# Editing a nanobody against bacterial glucose-6-phosphate isomerase

Target, bacterial glucose-6-phosphate isomerase: MASEPKVTDLQKDGKYQPILEGAPQTCGMRSGRVRLEKGETCGEHSTKSHEETLVFLAGSGQALLGEDRKPYEVGEGKVCYIPPHTLHDIKNTGKTPLVYIFCVAPVQEELEDKQ

Starting nanobody, numbered sequentially: QVQLQESGGGLVQAGGSLTLSCAVSGLTISKYAVGWFRQAPGKEREFVAAISWSGGKTYYTDSVKGRFTISRDNAKNTVFLQMNSLKPEDTAVYYCAAERDSEGFNAYMQAFMDYWGQGTQVTVSS

The two are predicted to dock like this:
Amino acid sequence: MASEPKVTDLQKDGKYQPILEGAPQTCGMRSGRVRLEKGETCGEHSTKSHEETLVFLAGSGQALLGEDRKPYEVGEGKVCYIPPHTLHDIKNTGKTPLVYIFCVAPVQEELEDKQ
Amino acid sequence: QVQLQESGGGLVQAGGSLTLSCAVSGLTISKYAVGWFRQAPGKEREFVAAISWSGGKTYYTDSVKGRFTISRDNAKNTVFLQMNSLKPEDTAVYYCAAERDSEGFNAYMQAFMDYWGQGTQVTVSS
């Protein structure tokens, strides 16, 4: 079915709030609000055939990016872009909740596997 | 198009049993981890159970351990949730969801799901 415009309040509580759940609700974009407590991680994962942006709303932590799991400081006021096929994890290294919104969009892979 | 279709919901008395099915089309489920989630009125959607793509690992939220069993039948491209000893607090809309190539499960796995079903209502009367 066709996608509809949507405005959603961000909830203050809970570990996860779905915002956009992908097709068929959208054309492919998924989004959610994640709230990590002290010491928690979202779980190591690859972007696979998606690209991803994270918008950090509160707290501080690290994004562990790539095969080397290189740490990048993240937190309130930061935006993080993660290209396709990139291993990543987000860790709350601060003392207050780390809150961010993720948005992923599918990318069209070419018929050939490589360039 | 990928579709996940839940079935098997309904009204059941406390102490009873139901088997939920998640039939999948448009992808081959053997490459996917599948999870069951539920949402009661006025509550957040919460994790219930998951099974790894290999079938070697299963995970359950504490409130359903010993009562619910997740399983997969790759030949039928279907995942099941056997729910026994049902309680009124199990009343919710149950959703299945799938994520490619996952072996790890935690409280945030909803964020990794690539595809979601439409949900099936389970109502447990006292």

All structures and binding outcomes here are computed predictions, and none are measured.

## Step 1: Y108->T and D114->G

Both edits fall in the binder's CDR3 loop. Y108 lies against target K15, V34, L36, E40 and C42, hydrogen-bonding to E40 and the R35 backbone. D114 forms salt bridges with target R30 and K48.

Predicted binding is reduced, so the starting design remains the baseline. The variant has no reliable placement, perhaps because it sheds both a broad aromatic surface and a charge.

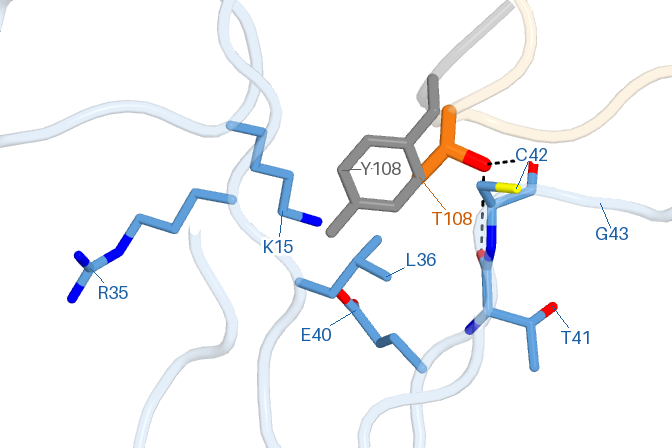
Y108->T near target K15, L36 and E40, with the old side chain gray, the new one orange and target residues blue. Dashes in these pictures mark polar contacts in a single prediction; only those that persist from model to model count as bonds in the text.

## Step 2: N106->T and Y108->K

In CDR3, N106 hydrogen-bonds to the target's C42 backbone, while Y108 covers the patch around target V34 and L36.

The pair improves predicted binding and becomes the baseline. The binder repositions, with T106 against target C42, G43 and H45. K108 meets target C42 and F102 and forms a salt bridge with E52. Binder A107 gains a backbone-to-backbone hydrogen bond with target C42, although binder E99 and F112 stop resting against target H45. Lysine's reach to an acidic partner plausibly helps, but neither edit is isolated.

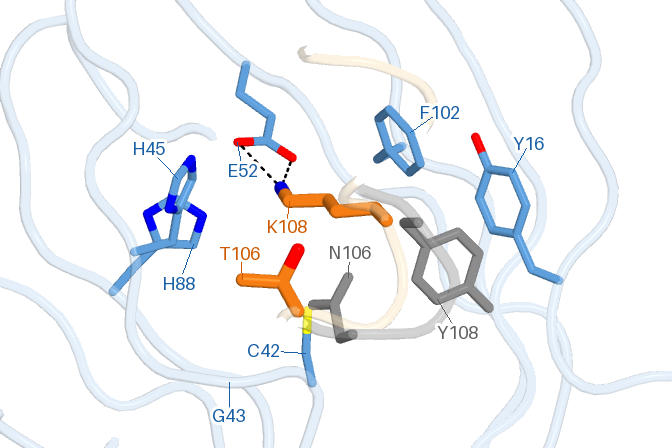
Y108->K and N106->T near target C42, H45 and E52, with the old binder overlaid on the new pose.

## Step 3: T106->S

Binder T106, which touches the target's C42, G43 and H45 loop, loses a methyl group.

Predicted binding is improved, and S106 joins the baseline. Serine keeps the same partners. Binder A107 now reaches target K15, and binder F112 trades target F102 for T47. The smaller polar side chain may let the loops settle together more comfortably.

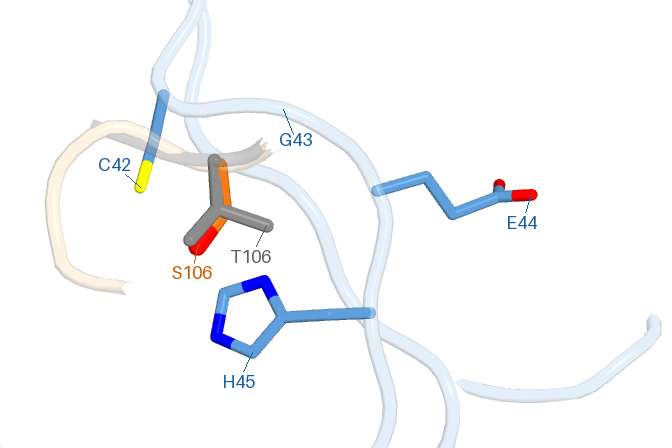
T106->S beside target C42, G43 and H45.

## Step 4: R100->E and D101->K

These edits reverse neighboring CDR3 charges. R100 has a backbone hydrogen bond with target K48, and D101 has no consistent partner.

Predicted binding is sharply reduced, and the baseline stands. E100 only grazes target K48, while K101 stays unengaged. Binder F112 loses target T47, and binder M113 loses its backbone hydrogen bond with target R30. The loop may be distorted, though which edit is responsible is unclear.

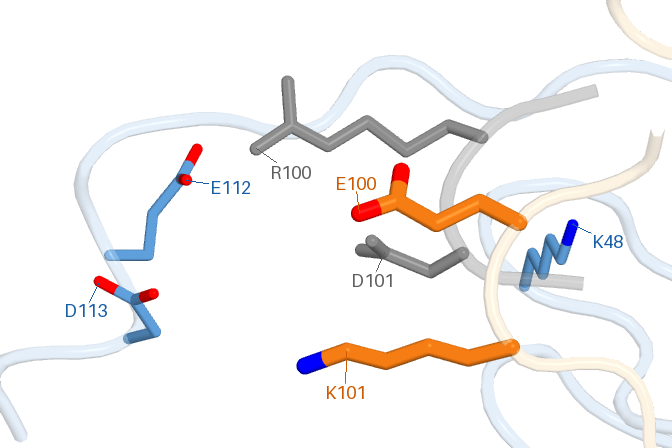
R100->E and D101->K with target K48, E112 and D113.

## Step 5: Y32->G and D114->E

Y32, in CDR1, makes no lasting target contact. Binder D114 by now only brushes target K48.

The result is a large reduction in predicted binding, so neither edit is kept. Neither new residue engages the target, and the bond between binder M113 and target R30 disappears. The direct contacts explain little, but Y32 might support the binder's own loops.

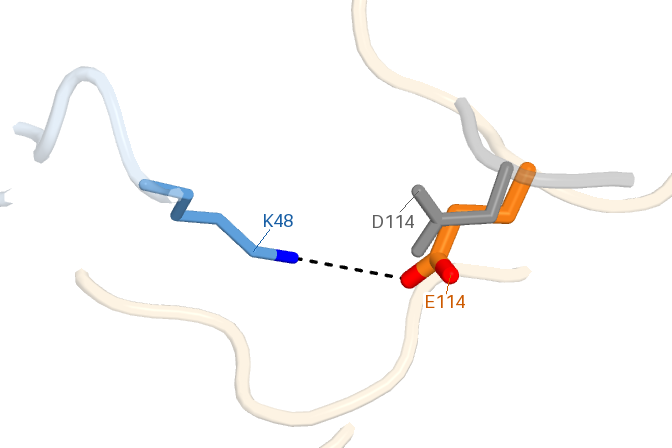
D114->E near target K48.

## Step 6: F105->L and K108->R

In CDR3, F105 skims target C42, G43 and E44. K108 sits among target Y16, C42, H45 and F102, with a hydrogen bond to H45 and a salt bridge to E52.

With predicted binding greatly reduced, the baseline is retained. No dependable complex emerges. Arginine keeps the charge, but its broad tip may not fit here, or the loop may need F105's ring.

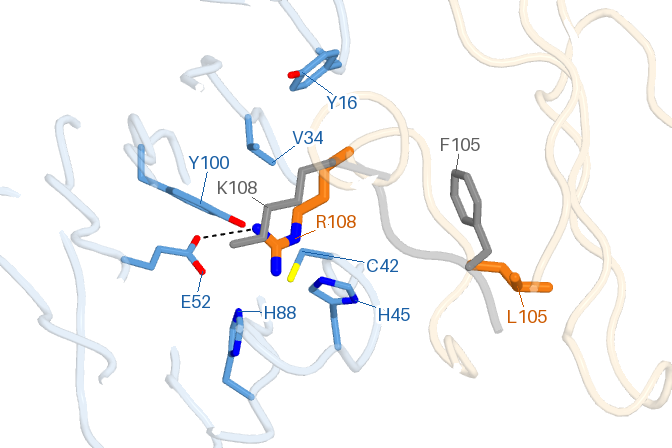
K108->R and F105->L near target Y16, H45, E52 and H88.

## Step 7: E99->Y

E99, in CDR3, forms a salt bridge with target K48.

This edit alone reduces predicted binding greatly and is discarded. The binder's position becomes uncertain. Tyrosine cannot balance the lysine's charge and adds bulk, either of which could explain the loss.

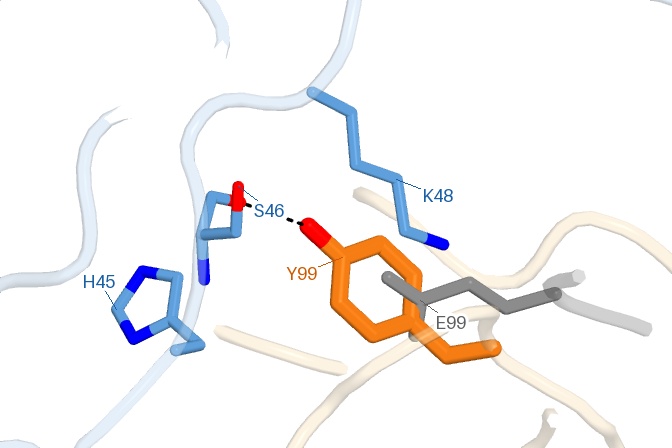
E99->Y near target H45, S46 and K48.

## Step 8: R100->L and A107->G

Binder R100 bonds to target K48 through its backbone. A107, also in CDR3, touches target K15 and C42 and shares a backbone hydrogen bond with C42.

Predicted binding is much reduced, leaving the baseline in place. L100 keeps the K48 bond, but G107 disengages and binder S106 leaves target C42 and G43. The binder moves, and new contacts from its E103 to target S46 and K48 do not compensate. Glycine's flexibility may loosen the backbone pairing.

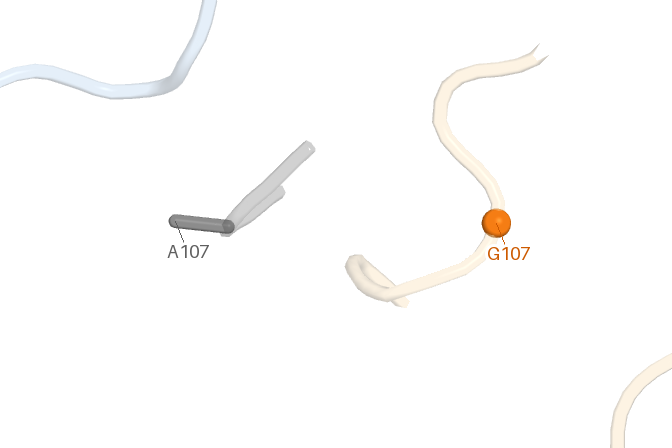
A107->G, with the old binder overlaid on the new pose and no target residue near enough to draw.

## Step 9: F105->Y and S106->I

Binder F105 lightly touches the target's C42 to E44 stretch, and S106 nestles against target C42, G43 and H45.

These edits leave predicted binding heavily reduced and are dropped. The model finds no convincing arrangement. Nonpolar isoleucine may suit this close approach poorly, though tyrosine's added hydroxyl could also matter.

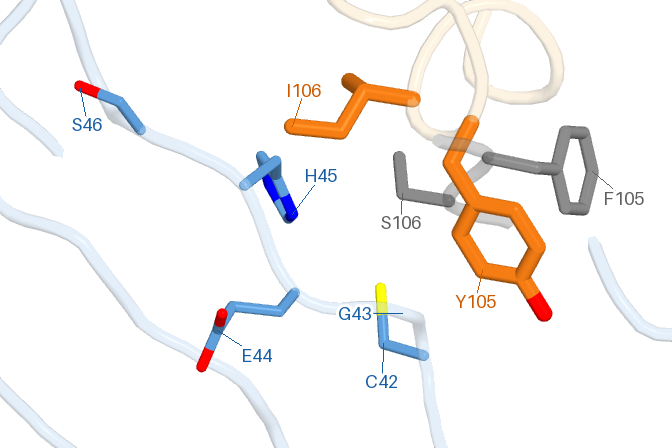
F105->Y and S106->I overlaid on the baseline pose, near target C42, G43 and H45.

## Step 10: F105->I and S106->L

The same binder positions, both facing the target loop around G43, now receive aliphatic side chains.

Predicted binding is reduced by a wide margin, and the baseline holds. Docking is again unreliable, consistent with a need for a small polar residue at 106, an aromatic ring at 105, or both.

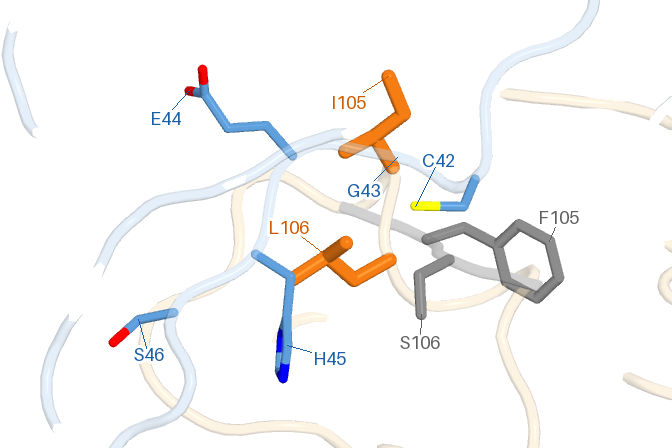
F105->I and S106->L beside target C42 through S46.

## Step 11: K31->H and A111->R

K31, in CDR1, has no regular target partner. A111, in CDR3, rests on target F102 and hydrogen-bonds to R30 through its backbone.

A steep reduction in predicted binding rules the pair out. The complex is poorly defined. Arginine could crowd the site and repel target R30, but a contribution from binder H31 cannot be excluded.

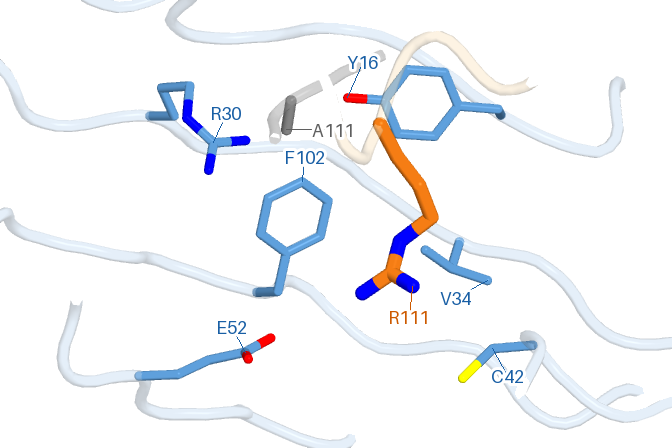
A111->R near target Y16, R30 and F102.

## Step 12: R100->Y and A111->I

Binder R100 and A111 make backbone hydrogen bonds with target K48 and R30, respectively, and A111 also touches target F102.

Predicted binding is strongly reduced, so the baseline carries on. No trustworthy pose results. Isoleucine is uncharged, which suggests that bulk at 111 could be trouble enough, although the tyrosine clouds that reading.

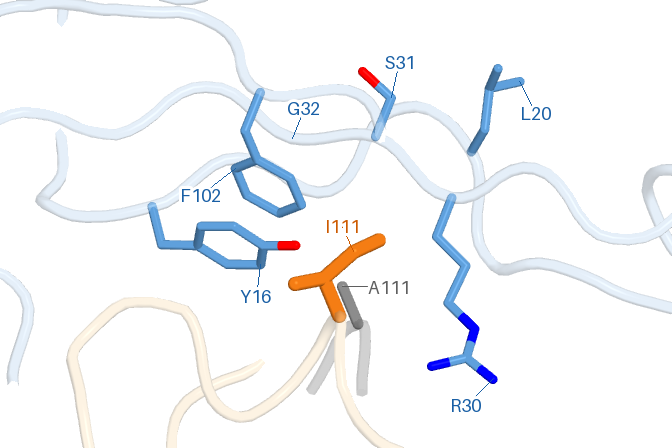
A111->I near target Y16, R30 and F102.

## Step 13: Q110->L and F112->P

Within CDR3, Q110 leans on target Y16, and F112 on target T47 and V104.

Together the edits reduce predicted binding severely, and both are set aside. The binder cannot be placed with confidence. Proline removes an aromatic contact and constrains the backbone between the residues that bond to target R30, while leucine gives up glutamine's polar tip.

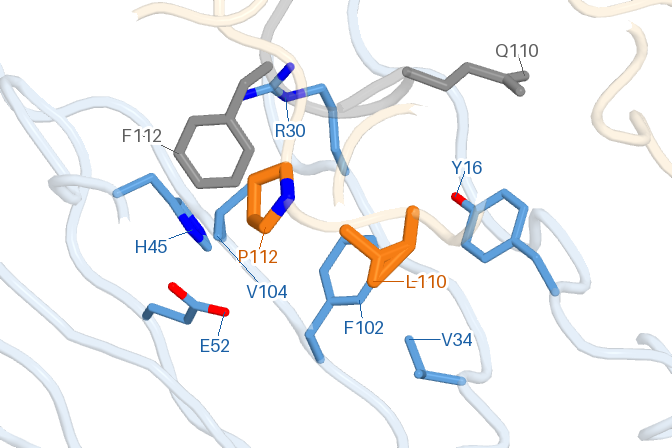
F112->P and Q110->L near target Y16, R30 and V104.

## Step 14: S106->V and M113->D

Binder S106 contacts target C42, G43 and H45. M113, in CDR3, has a backbone hydrogen bond with target R30.

The baseline stays, as predicted binding is markedly reduced. The binding mode is unresolved. Valine resembles the tolerated threonine in size but lacks its hydroxyl, so polarity may matter at 106. Alternatively, aspartate may disrupt packing within the binder.

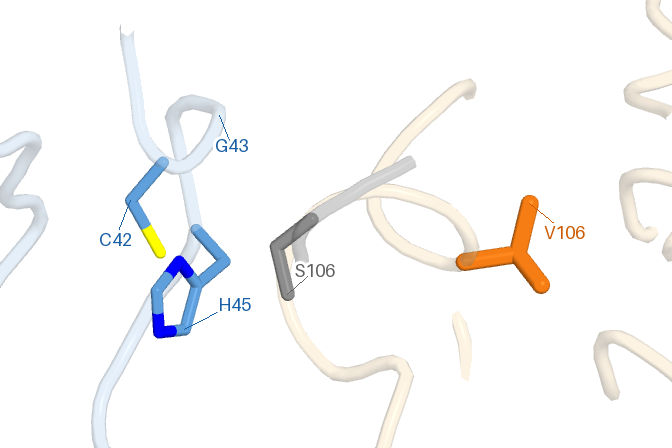
S106->V overlaid on the baseline pose, beside target C42, G43 and H45.

## Step 15: R100->E and A107->I

Binder R100 holds target K48 by a backbone bond. A107 touches target K15 and C42, pairing with the C42 backbone.

Predicted binding is improved, making this the new baseline. Both backbone bonds survive, I107 additionally reaches target Y16 and V34, and binder Q110 gains a hydrogen bond with target E21. Isoleucine probably fills a hydrophobic patch, while glutamate may be more welcome than arginine near K48. The credit cannot be divided, but E100's acceptance here casts suspicion on D101->K in step 4.

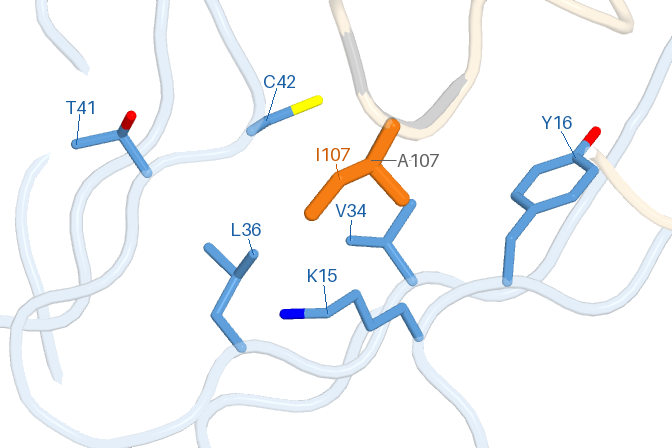
A107->I near target K15, Y16, V34 and C42.

## Step 16: S106->L

Binder S106 still lies against target C42, G43 and H45.

On its own, this edit greatly reduces predicted binding, and serine stays. The variant lacks a credible pose. Leucine is likely too large or too nonpolar for this spot, which could also account for step 10.

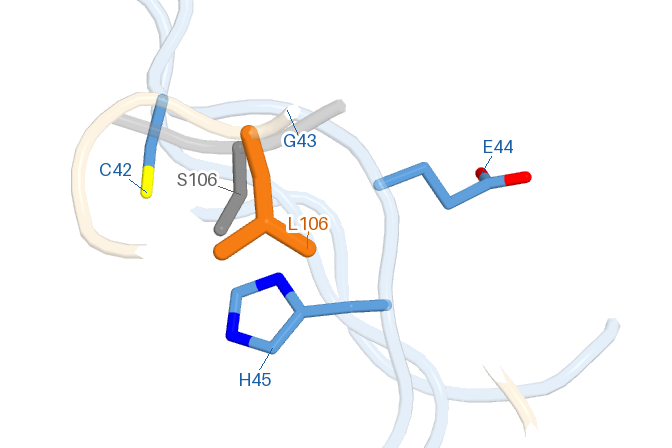
S106->L beside target C42, G43, E44 and H45.

## Step 17: S106->R and A111->K

Binder S106 faces target C42, G43 and H45, while A111 touches target F102 and bonds to R30.

Predicted binding is substantially reduced, and neither edit is adopted. R106 keeps only target H45 and brings positive charge near K48. K111 touches target Y16 and F102 but loses the R30 bond. The binder is displaced, its I107 leaving target K15 and Y16. Crowding and charge repulsion are both plausible causes.

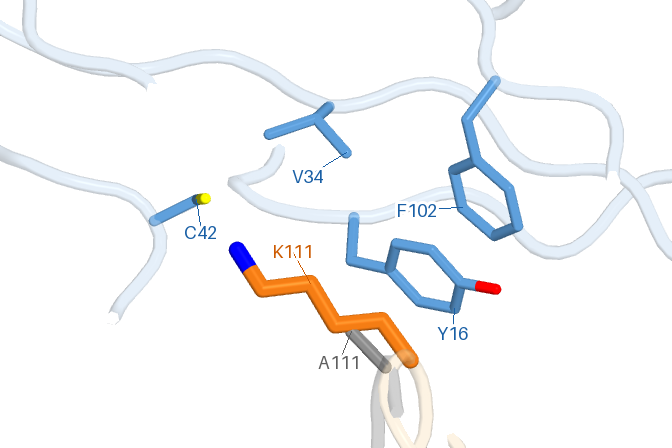
A111->K near target Y16, V34 and F102, with the old binder overlaid on the new pose.

## The resulting design

The best design comes from step 15 and carries R100->E, N106->S, A107->I and Y108->K. Its predicted binding is greatly improved over the start, with moderate confidence in the interface.

Final nanobody: QVQLQESGGGLVQAGGSLTLSCAVSGLTISKYAVGWFRQAPGKEREFVAAISWSGGKTYYTDSVKGRFTISRDNAKNTVFLQMNSLKPEDTAVYYCAAEEDSEGFSIKMQAFMDYWGQGTQVTVSS

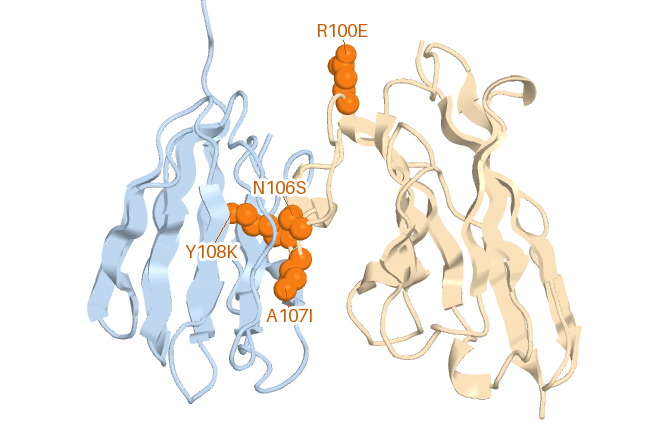
The final complex, with the target pale blue, the binder pale orange and side chains that differ from the start as orange spheres.

## What this target wants from a binder

The predictions favor an interface carried by CDR3, supported by a salt bridge from framework R45 to target E21. The clearest preferences, from single edits, are a small polar serine at binder 106, against the target's C42 loop, and an acidic E99 opposite target K48.

Paired edits suggest a hydrophobic isoleucine at binder 107, against target Y16 and V34, and a lysine at 108 that reaches target E52, H45 and H88. They also favor keeping the binder's A111 small, F112 aromatic and Q110 polar. Backbone hydrogen bonds recur in the favored poses, joining binder 107 to target C42, 100 to K48, and 111 and 113 to R30.

The predictions argue against bulky or nonpolar residues at binder 106 and tyrosine at 99. More tentatively, they disfavor large side chains at 111, glycine at 107, proline at 112 and replacing F105.